Interviewer: The target is a CYTH domain-containing protein from Bacteroidota: MRPFEIKFDFPVASSELKISLNAIAELHHSEPYYRVRDFSLTNGEKNNEHHSVLPDQEIKRIKRNGSYVWVHKDSERESDLSIAIGAGIESRIPKQELNKS

The starting nanobody, numbered sequentially, is: QVQLVESGGGSVQAGGSLRLSCAASGYVFDILPMAWFRQAPGKGDERVAVIIKTTGRTNYADSVKGRFTISQDNAKNTVYLQMNSLKPEDTALYYCASRSVYSKNGDYDNWGQGTQVTVSS

Predicted structure:
Amino acid sequence: MRPFEIKFDFPVASSELKISLNAIAELHHSEPYYRVRDFSLTNGEKNNEHHSVLPDQEIKRIKRNGSYVWVHKDSERESDLSIAIGAGIESRIPKQELNKS
Amino acid sequence: QVQLVESGGGSVQAGGSLRLSCAASGYVFDILPMAWFRQAPGKGDERVAVIIKTTGRTNYADSVKGRFTISQDNAKNTVYLQMNSLKPEDTALYYCASRSVYSKNGDYDNWGQGTQVTVSS
């Protein structure tokens, strides 16, 4: 699958302190996970000379206890960030396509 | 690895001021929040101030609003807590903390050792 842009809100401190981010997501060519890179603030404000405000993430969607969750690829741990990125991917890719994986 | 080191604690009379510092090493992501917590004798932890360094947005506990100010110096990778109009009930061990990209439920997962603030009548 070709790379695509996502937008998501990351709850950095509380429900009232959220940061809106853009990133580029790309499904890995042979394994069922996404590489997510080039994180930037959505509001168009410059991040000065920096290209990304977060390190690259590897995120996958797995079935756990009868439902799907978004986790970090290697640890399979769910985090506030993996949940937020997952929501961004789901806004771009219909669930029927996600379930084909 | 993030290491957080607090300084600036001490003893002061009520009405006085102190400035706490939290120097971070290994902290690379300004979008993640830093916070000051305190633990008074016989009480649980209280989050007193939060800053998101990239936006400058802050949040304060009601007990310190108007008296405490959290701020940053990006060149020194340091966060400050300016404490004015100190009261005896502000006596506590003050900690700084930060979140990593792996935290869940808003949890802070990097903590300093703390610096003692004692406010006498």

Designer: All structures and binding effects here are predicted; none are measured.

Interviewer: The first design makes Ile52→Phe and Val101→Ala in the binder. Ile52 touches target Leu17, and Val101 touches target Pro55 and Leu81. Would dropping it mean missing a better predicted binder?

Designer: No, drop it; predicted binding declines, so the start remains our reference. The binder docks differently, with Phe52 against target Glu78, Ser79 and Ile83, and Ala101 against target Phe10. The altered side-chain sizes may spoil the original fit.

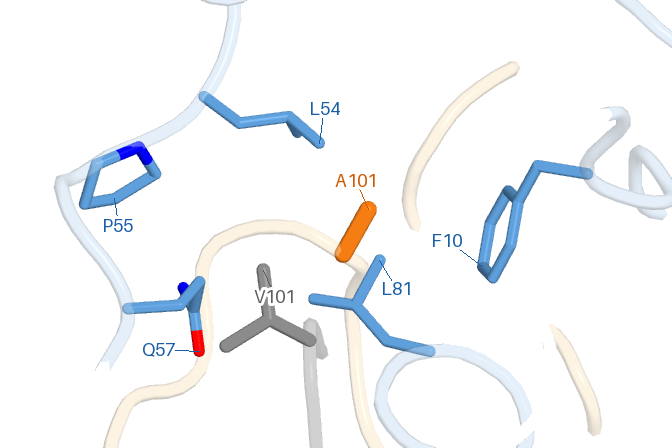
Val101→Ala is shown with the old side chain gray, the new one orange, and target residues including Phe10, Pro55 and Leu81 blue. Here and below, any dashes link polar atoms that lie close in one sampled model; the description keeps to bonds found in a majority of the models.

Interviewer: Binder Lys104 touches target Ser79 and forms a salt bridge with target Glu78. What does Lys104→Arg with Val101→Gly do to modelled affinity?

Designer: Lowers it sharply, leaving no reliable binding arrangement. Glycine may remove packing and loosen the CDR3 loop, though this pair alone can't establish that.

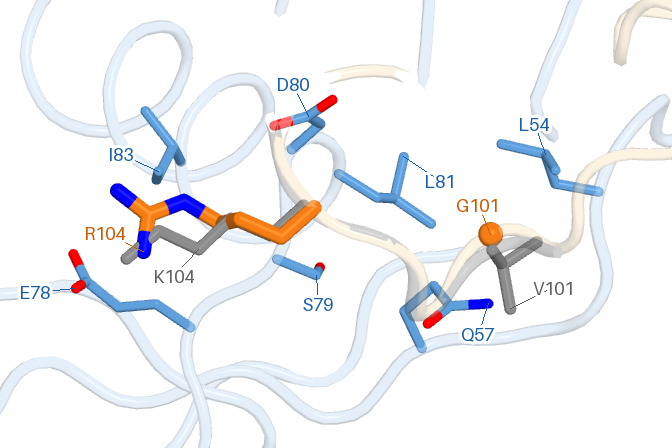
Lys104→Arg and Val101→Gly are shown with target Glu78, Ser79 and Leu81.

Interviewer: Binder Phe29 rests against target Val53, Leu54 and Pro55. Does Phe29→Leu with Lys104→Arg weaken the predicted interaction?

Designer: No, it is essentially unaffected, and the reference stays. Leu29 keeps only target Pro55, while Arg104 keeps lysine's contacts and adds target Ile83. Arginine seems tolerated, which points to glycine as the previous problem.

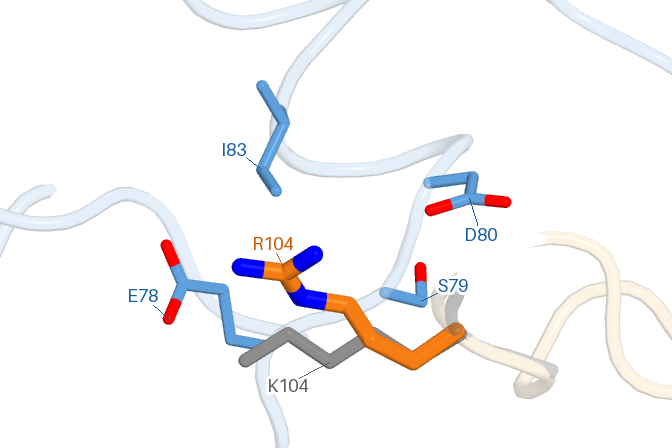
Lys104→Arg is shown with target Glu78, Ser79 and Ile83.

Interviewer: Binder Ile31 contacts target Ile19, Leu21, Val53 and Leu54. Is Ile31→Tyr with Phe29→Leu predicted to bind worse than the reference?

Designer: Yes, worse. Tyr31 retains only target Val53, and Leu29 only target Pro55. Since Leu29 was tolerated before, the likelier cause is a large, polar-tipped ring fitting this hydrophobic patch poorly.

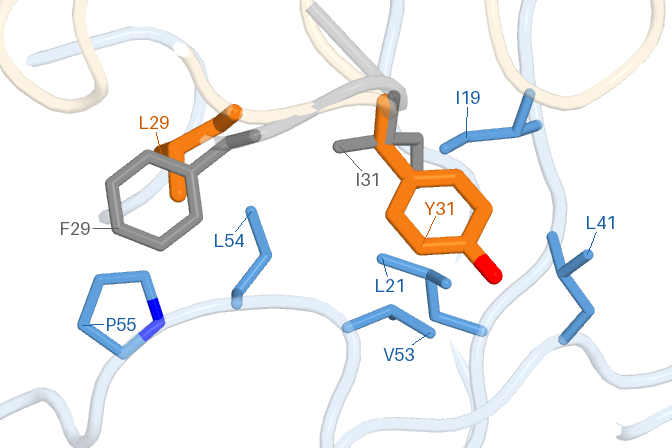
Ile31→Tyr and Phe29→Leu are shown with target Ile19, Val53 and Pro55.

Interviewer: Binder Pro33 touches target Val12. Arg99 hydrogen-bonds to the target backbone at Pro11 and Val12 and pairs with its Asp80. Would skipping Pro33→Glu with Arg99→Tyr mean missing a predicted gain?

Designer: Yes, keep both; this design is predicted to bind better and becomes the reference. Glu33 hydrogen-bonds to target Ala13 and Ser14. Tyr99 lies against target Val12 and Ala13 and hydrogen-bonds to its Asp80. Together they plausibly outweigh the lost salt bridge and reduced packing by binder Phe29 and Ile31.

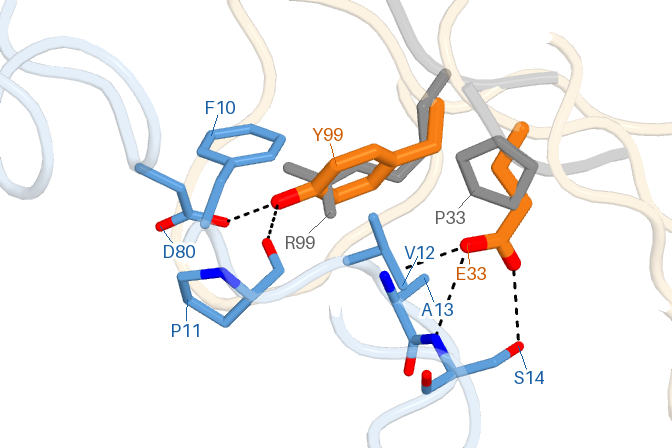
Arg99→Tyr and Pro33→Glu are shown with target Val12, Ala13, Ser14 and Asp80.

Interviewer: In CDR2, Ile52 touches target Val12 and Leu17, Thr54 target Val53, and Arg57 target Leu17. What do Ile52→Arg, Thr54→Ser and Arg57→Tyr do to computed affinity?

Designer: Lower it greatly, and the binder shifts. Ser54 hydrogen-bonds to target Val53's backbone, but Arg52 and Tyr57 only graze the target. Placing a charge against hydrophobic target residues may be the main cost.

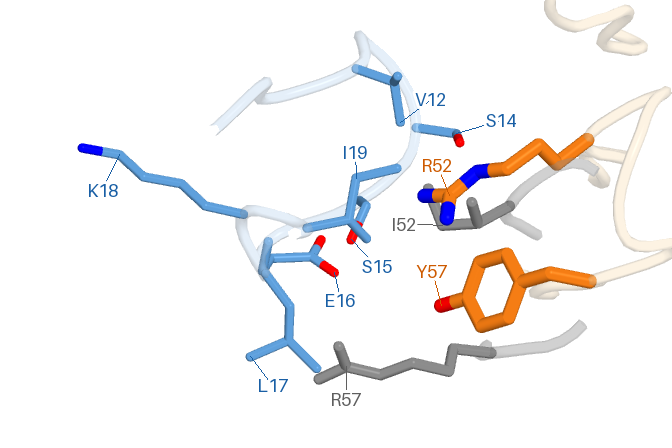
Ile52→Arg and Arg57→Tyr are shown with target Val12, Ser14 and Leu17.

Interviewer: Binder Val101 contacts target Ser79 and Leu81, and Tyr108 covers target Ala13. Do Val101→Ile and Tyr108→Gln weaken the modelled interaction?

Designer: Yes, they weaken it. Ile101 keeps valine's contacts, but Gln108 hardly reaches Ala13, and binder Glu33 loses its bonds to target Ser14. Losing the ring's packing may contribute.

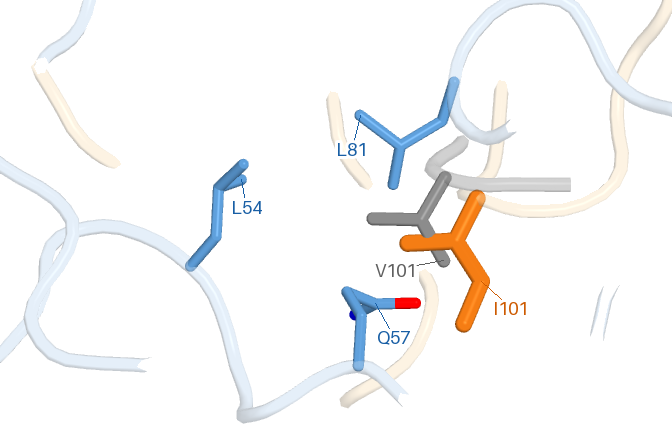
Val101→Ile is shown with target Leu54, Gln57 and Leu81.

Interviewer: Binder Tyr102 leans on target His72, and Ser103 shares a backbone-to-backbone hydrogen bond with target Asp80. Is Tyr102→Arg with Ser103→Phe expected to bind worse than the reference?

Designer: Yes, far worse, with no dependable placement of the binder. Losing the ring at 102 or crowding position 103 could be responsible.

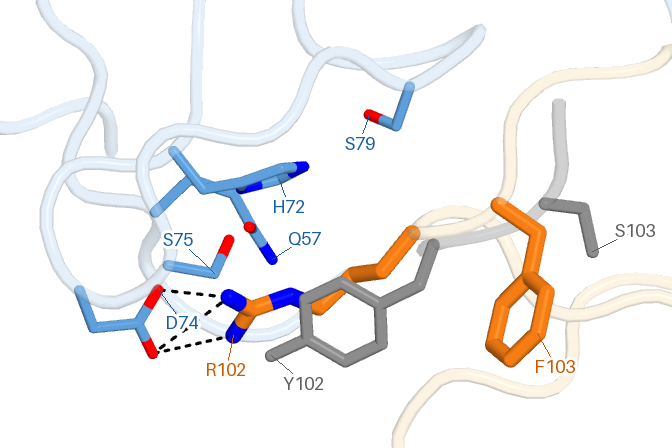
Tyr102→Arg and Ser103→Phe are shown with target His72 and Ser79.

Interviewer: Binder Tyr99 bonds to target Asp80, and Lys104 pairs with target Glu78. Would dropping Tyr99→Phe with Lys104→Pro mean missing a better predicted binder?

Designer: No, drop it; predicted binding falls steeply, and no convincing complex emerges. Phenylalanine lacks the hydroxyl, while proline removes the charge and constrains the backbone. Either might undo the loop's grip.

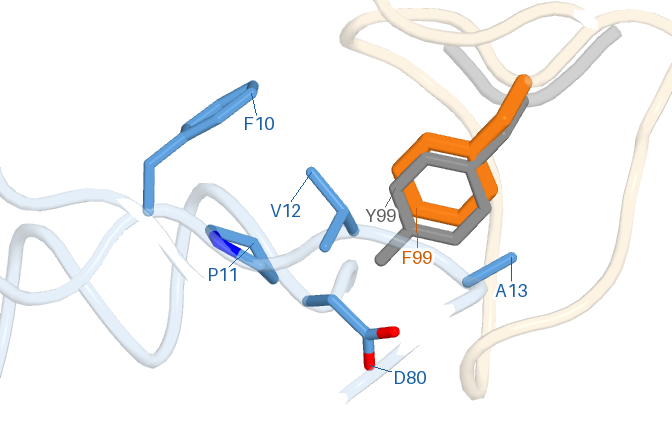
Tyr99→Phe is shown with target Val12, Ala13 and Asp80.

Interviewer: Binder Ile52 still touches target Val12 and Leu17, and Thr54 target Val53. What do Ile52→Val and Thr54→Ala do to predicted affinity?

Designer: Raise it, making this the reference. Val52 keeps Leu17, Ala54 keeps Val53, and binder Arg47 now hydrogen-bonds to target Ser14. Smaller nonpolar side chains may settle in more easily, though neither substitution can be credited alone.

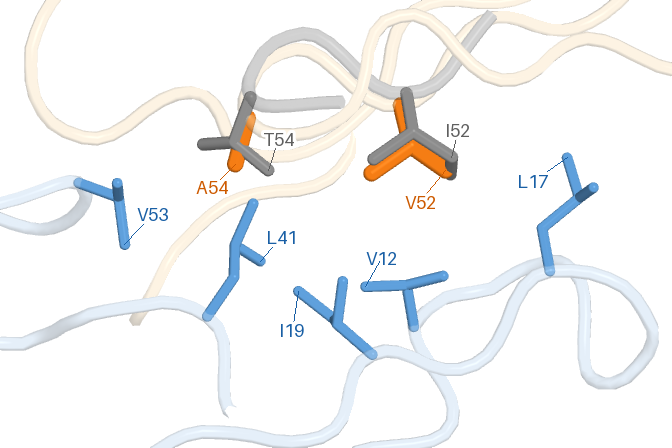
Ile52→Val and Thr54→Ala are shown with target Val12, Leu17 and Val53.

Interviewer: Binder Tyr99 and the backbone of Gly106 both hydrogen-bond to target Asp80. Do Tyr99→Phe and Gly106→Asp weaken the computed interaction?

Designer: Yes, severely. Phe99 still packs along the target from Phe10 to Ala13 but loses the hydrogen bond. Asp106 keeps its backbone bond yet brings negative charge beside Asp80. Both repulsion and the missing hydroxyl may matter.

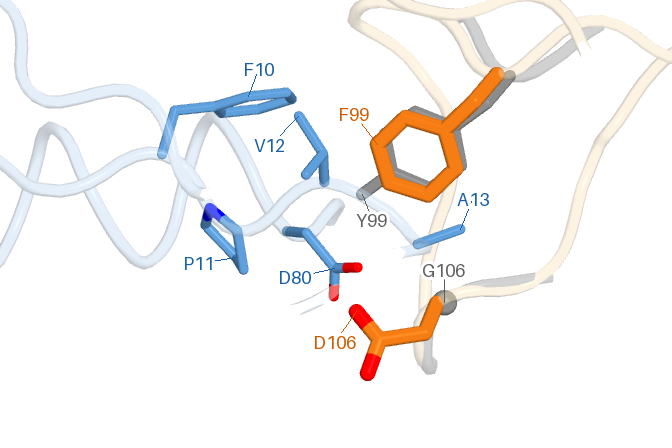
Tyr99→Phe and Gly106→Asp are shown with target Phe10, Ala13 and Asp80.

Interviewer: Binder Ser103 bonds to target Asp80's backbone, and Tyr108 touches target Ala13. Is Ser103→Gly with Tyr108→Trp a worse predicted binder than the reference?

Designer: Yes, it is worse. Both contacts survive, so they don't explain the decline. Elsewhere, binder Asn59 loses its hydrogen bond to target Glu16, which may contribute.

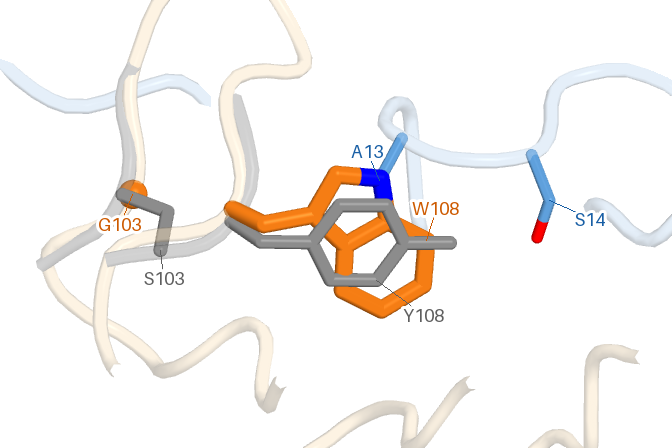
Ser103→Gly and Tyr108→Trp are shown with target Ala13 and Ser14.

Interviewer: Tyr102→Trp and Ser103→Ala replace residues touching target His72 and Asp80, respectively. Would skipping them forfeit a predicted gain?

Designer: No, modelled binding is about the same, and the reference stays. Both contacts persist. Another aromatic ring apparently serves against His72, and a backbone bond needs no serine hydroxyl.

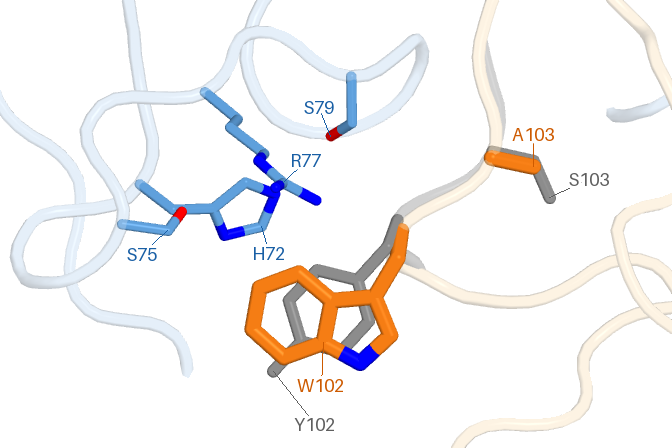
Tyr102→Trp and Ser103→Ala are shown with target His72, Arg77 and Ser79.

Interviewer: Binder Tyr99 contacts target Phe10, Val12, Ala13 and Asp80, while Tyr102 meets target His72. What do Tyr99→Ile and Tyr102→Thr do to expected affinity?

Designer: Lower it greatly. Thr102 still touches His72, but Ile99 keeps only Ala13, and bonds to target Ser14 and Glu16 are lost elsewhere. Isoleucine probably cannot span this site as tyrosine does, although the smaller Thr102 may also cost something.

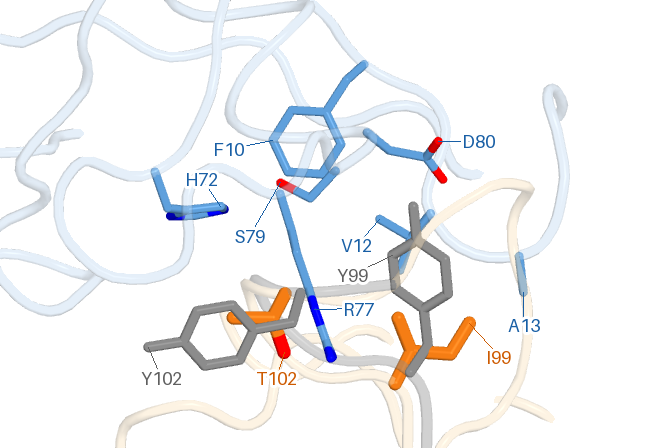
Tyr99→Ile and Tyr102→Thr are shown with target Ala13, His72 and Asp80.

Interviewer: Binder Glu33 bonds to target Ala13 and Ser14, Lys104 pairs with target Glu78, and Asn105's backbone bonds to target Asp80. Do Glu33→Ala, Lys104→Arg and Asn105→Arg weaken the predicted interaction?

Designer: No, it tightens, and this becomes the reference. Ala33 gives up those bonds and merely brushes target Val12. Arg104 keeps the salt bridge and adds target Ile83, while Arg105 keeps the backbone bond. More positive charge may suit the target's acidic Glu78 and Asp80. Still, binder Arg47 and Gly106 also lose polar contacts, so the explanation is incomplete.

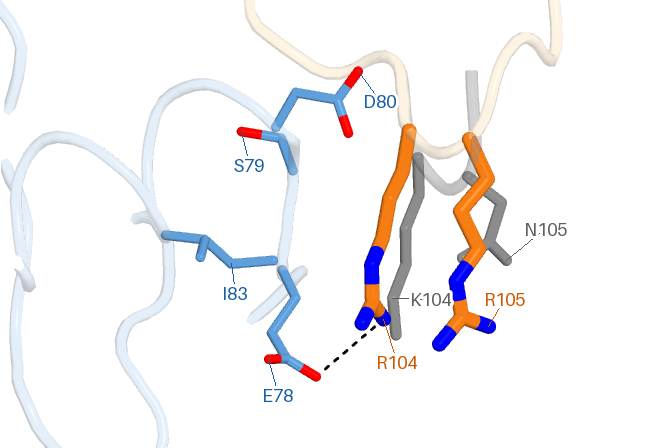
Lys104→Arg and Asn105→Arg are shown with target Glu78, Asp80 and Ile83.

Interviewer: Binder Ser103 bonds to target Asp80, and Arg104 contacts target Glu78, Ser79 and Ile83. Is Ser103→Thr with Arg104→Leu predicted to bind worse than the reference?

Designer: Yes, worse. Thr103 keeps the backbone bond, but Leu104 touches only Ser79. The lost salt bridge and packing are the likely cost.

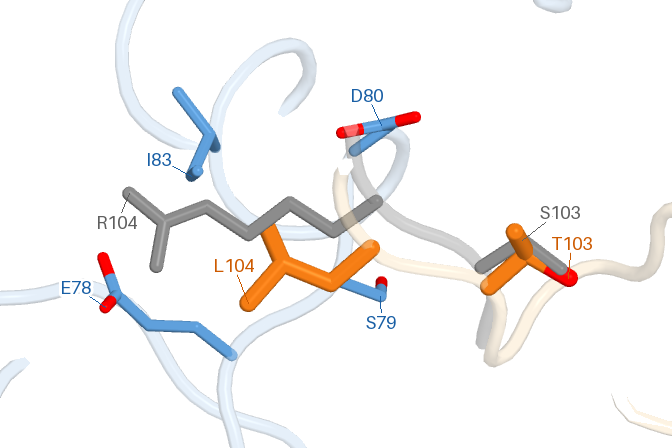
Arg104→Leu and Ser103→Thr are shown with target Glu78, Ser79 and Asp80.

Interviewer: Which design comes out best overall?

Designer: The one carrying Pro33→Ala, Ile52→Val, Thr54→Ala, Arg99→Tyr, Lys104→Arg and Asn105→Arg. It has a confidently modelled interface and is predicted to bind far better than the start: QVQLVESGGGSVQAGGSLRLSCAASGYVFDILAMAWFRQAPGKGDERVAVIVKATGRTNYADSVKGRFTISQDNAKNTVYLQMNSLKPEDTALYYCASYSVYSRRGDYDNWGQGTQVTVSS

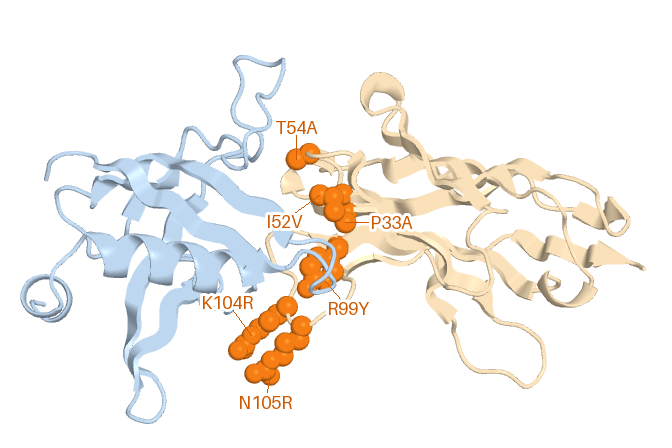
The whole final complex shows the target pale blue, the binder pale orange, and side chains differing from the start as orange spheres.

Interviewer: What does this target want from a binder?

Designer: The predictions favor a CDR3 built around target Asp80, with Tyr99 supplying both packing and a hydroxyl, and positions 103 and 105 supplying backbone hydrogen bonds. They favor valine at 101 against target Leu81, an aromatic ring at 102 against target His72, serine or alanine at 103, and a positive side chain at 104 for target Glu78. Around that core, they favor Tyr108 on target Ala13 and compact nonpolar residues in CDR2, with Val50 and Val52 against target Leu17.

They disfavor negative charge beside target Asp80, replacing binder Tyr99 with phenylalanine or isoleucine, and losing the charge at 104. Designs with tyrosine at 31, bulky residues at 52 or smaller residues at 101 also fare poorly. Because every design changes several residues at once, these single-position preferences remain inferences.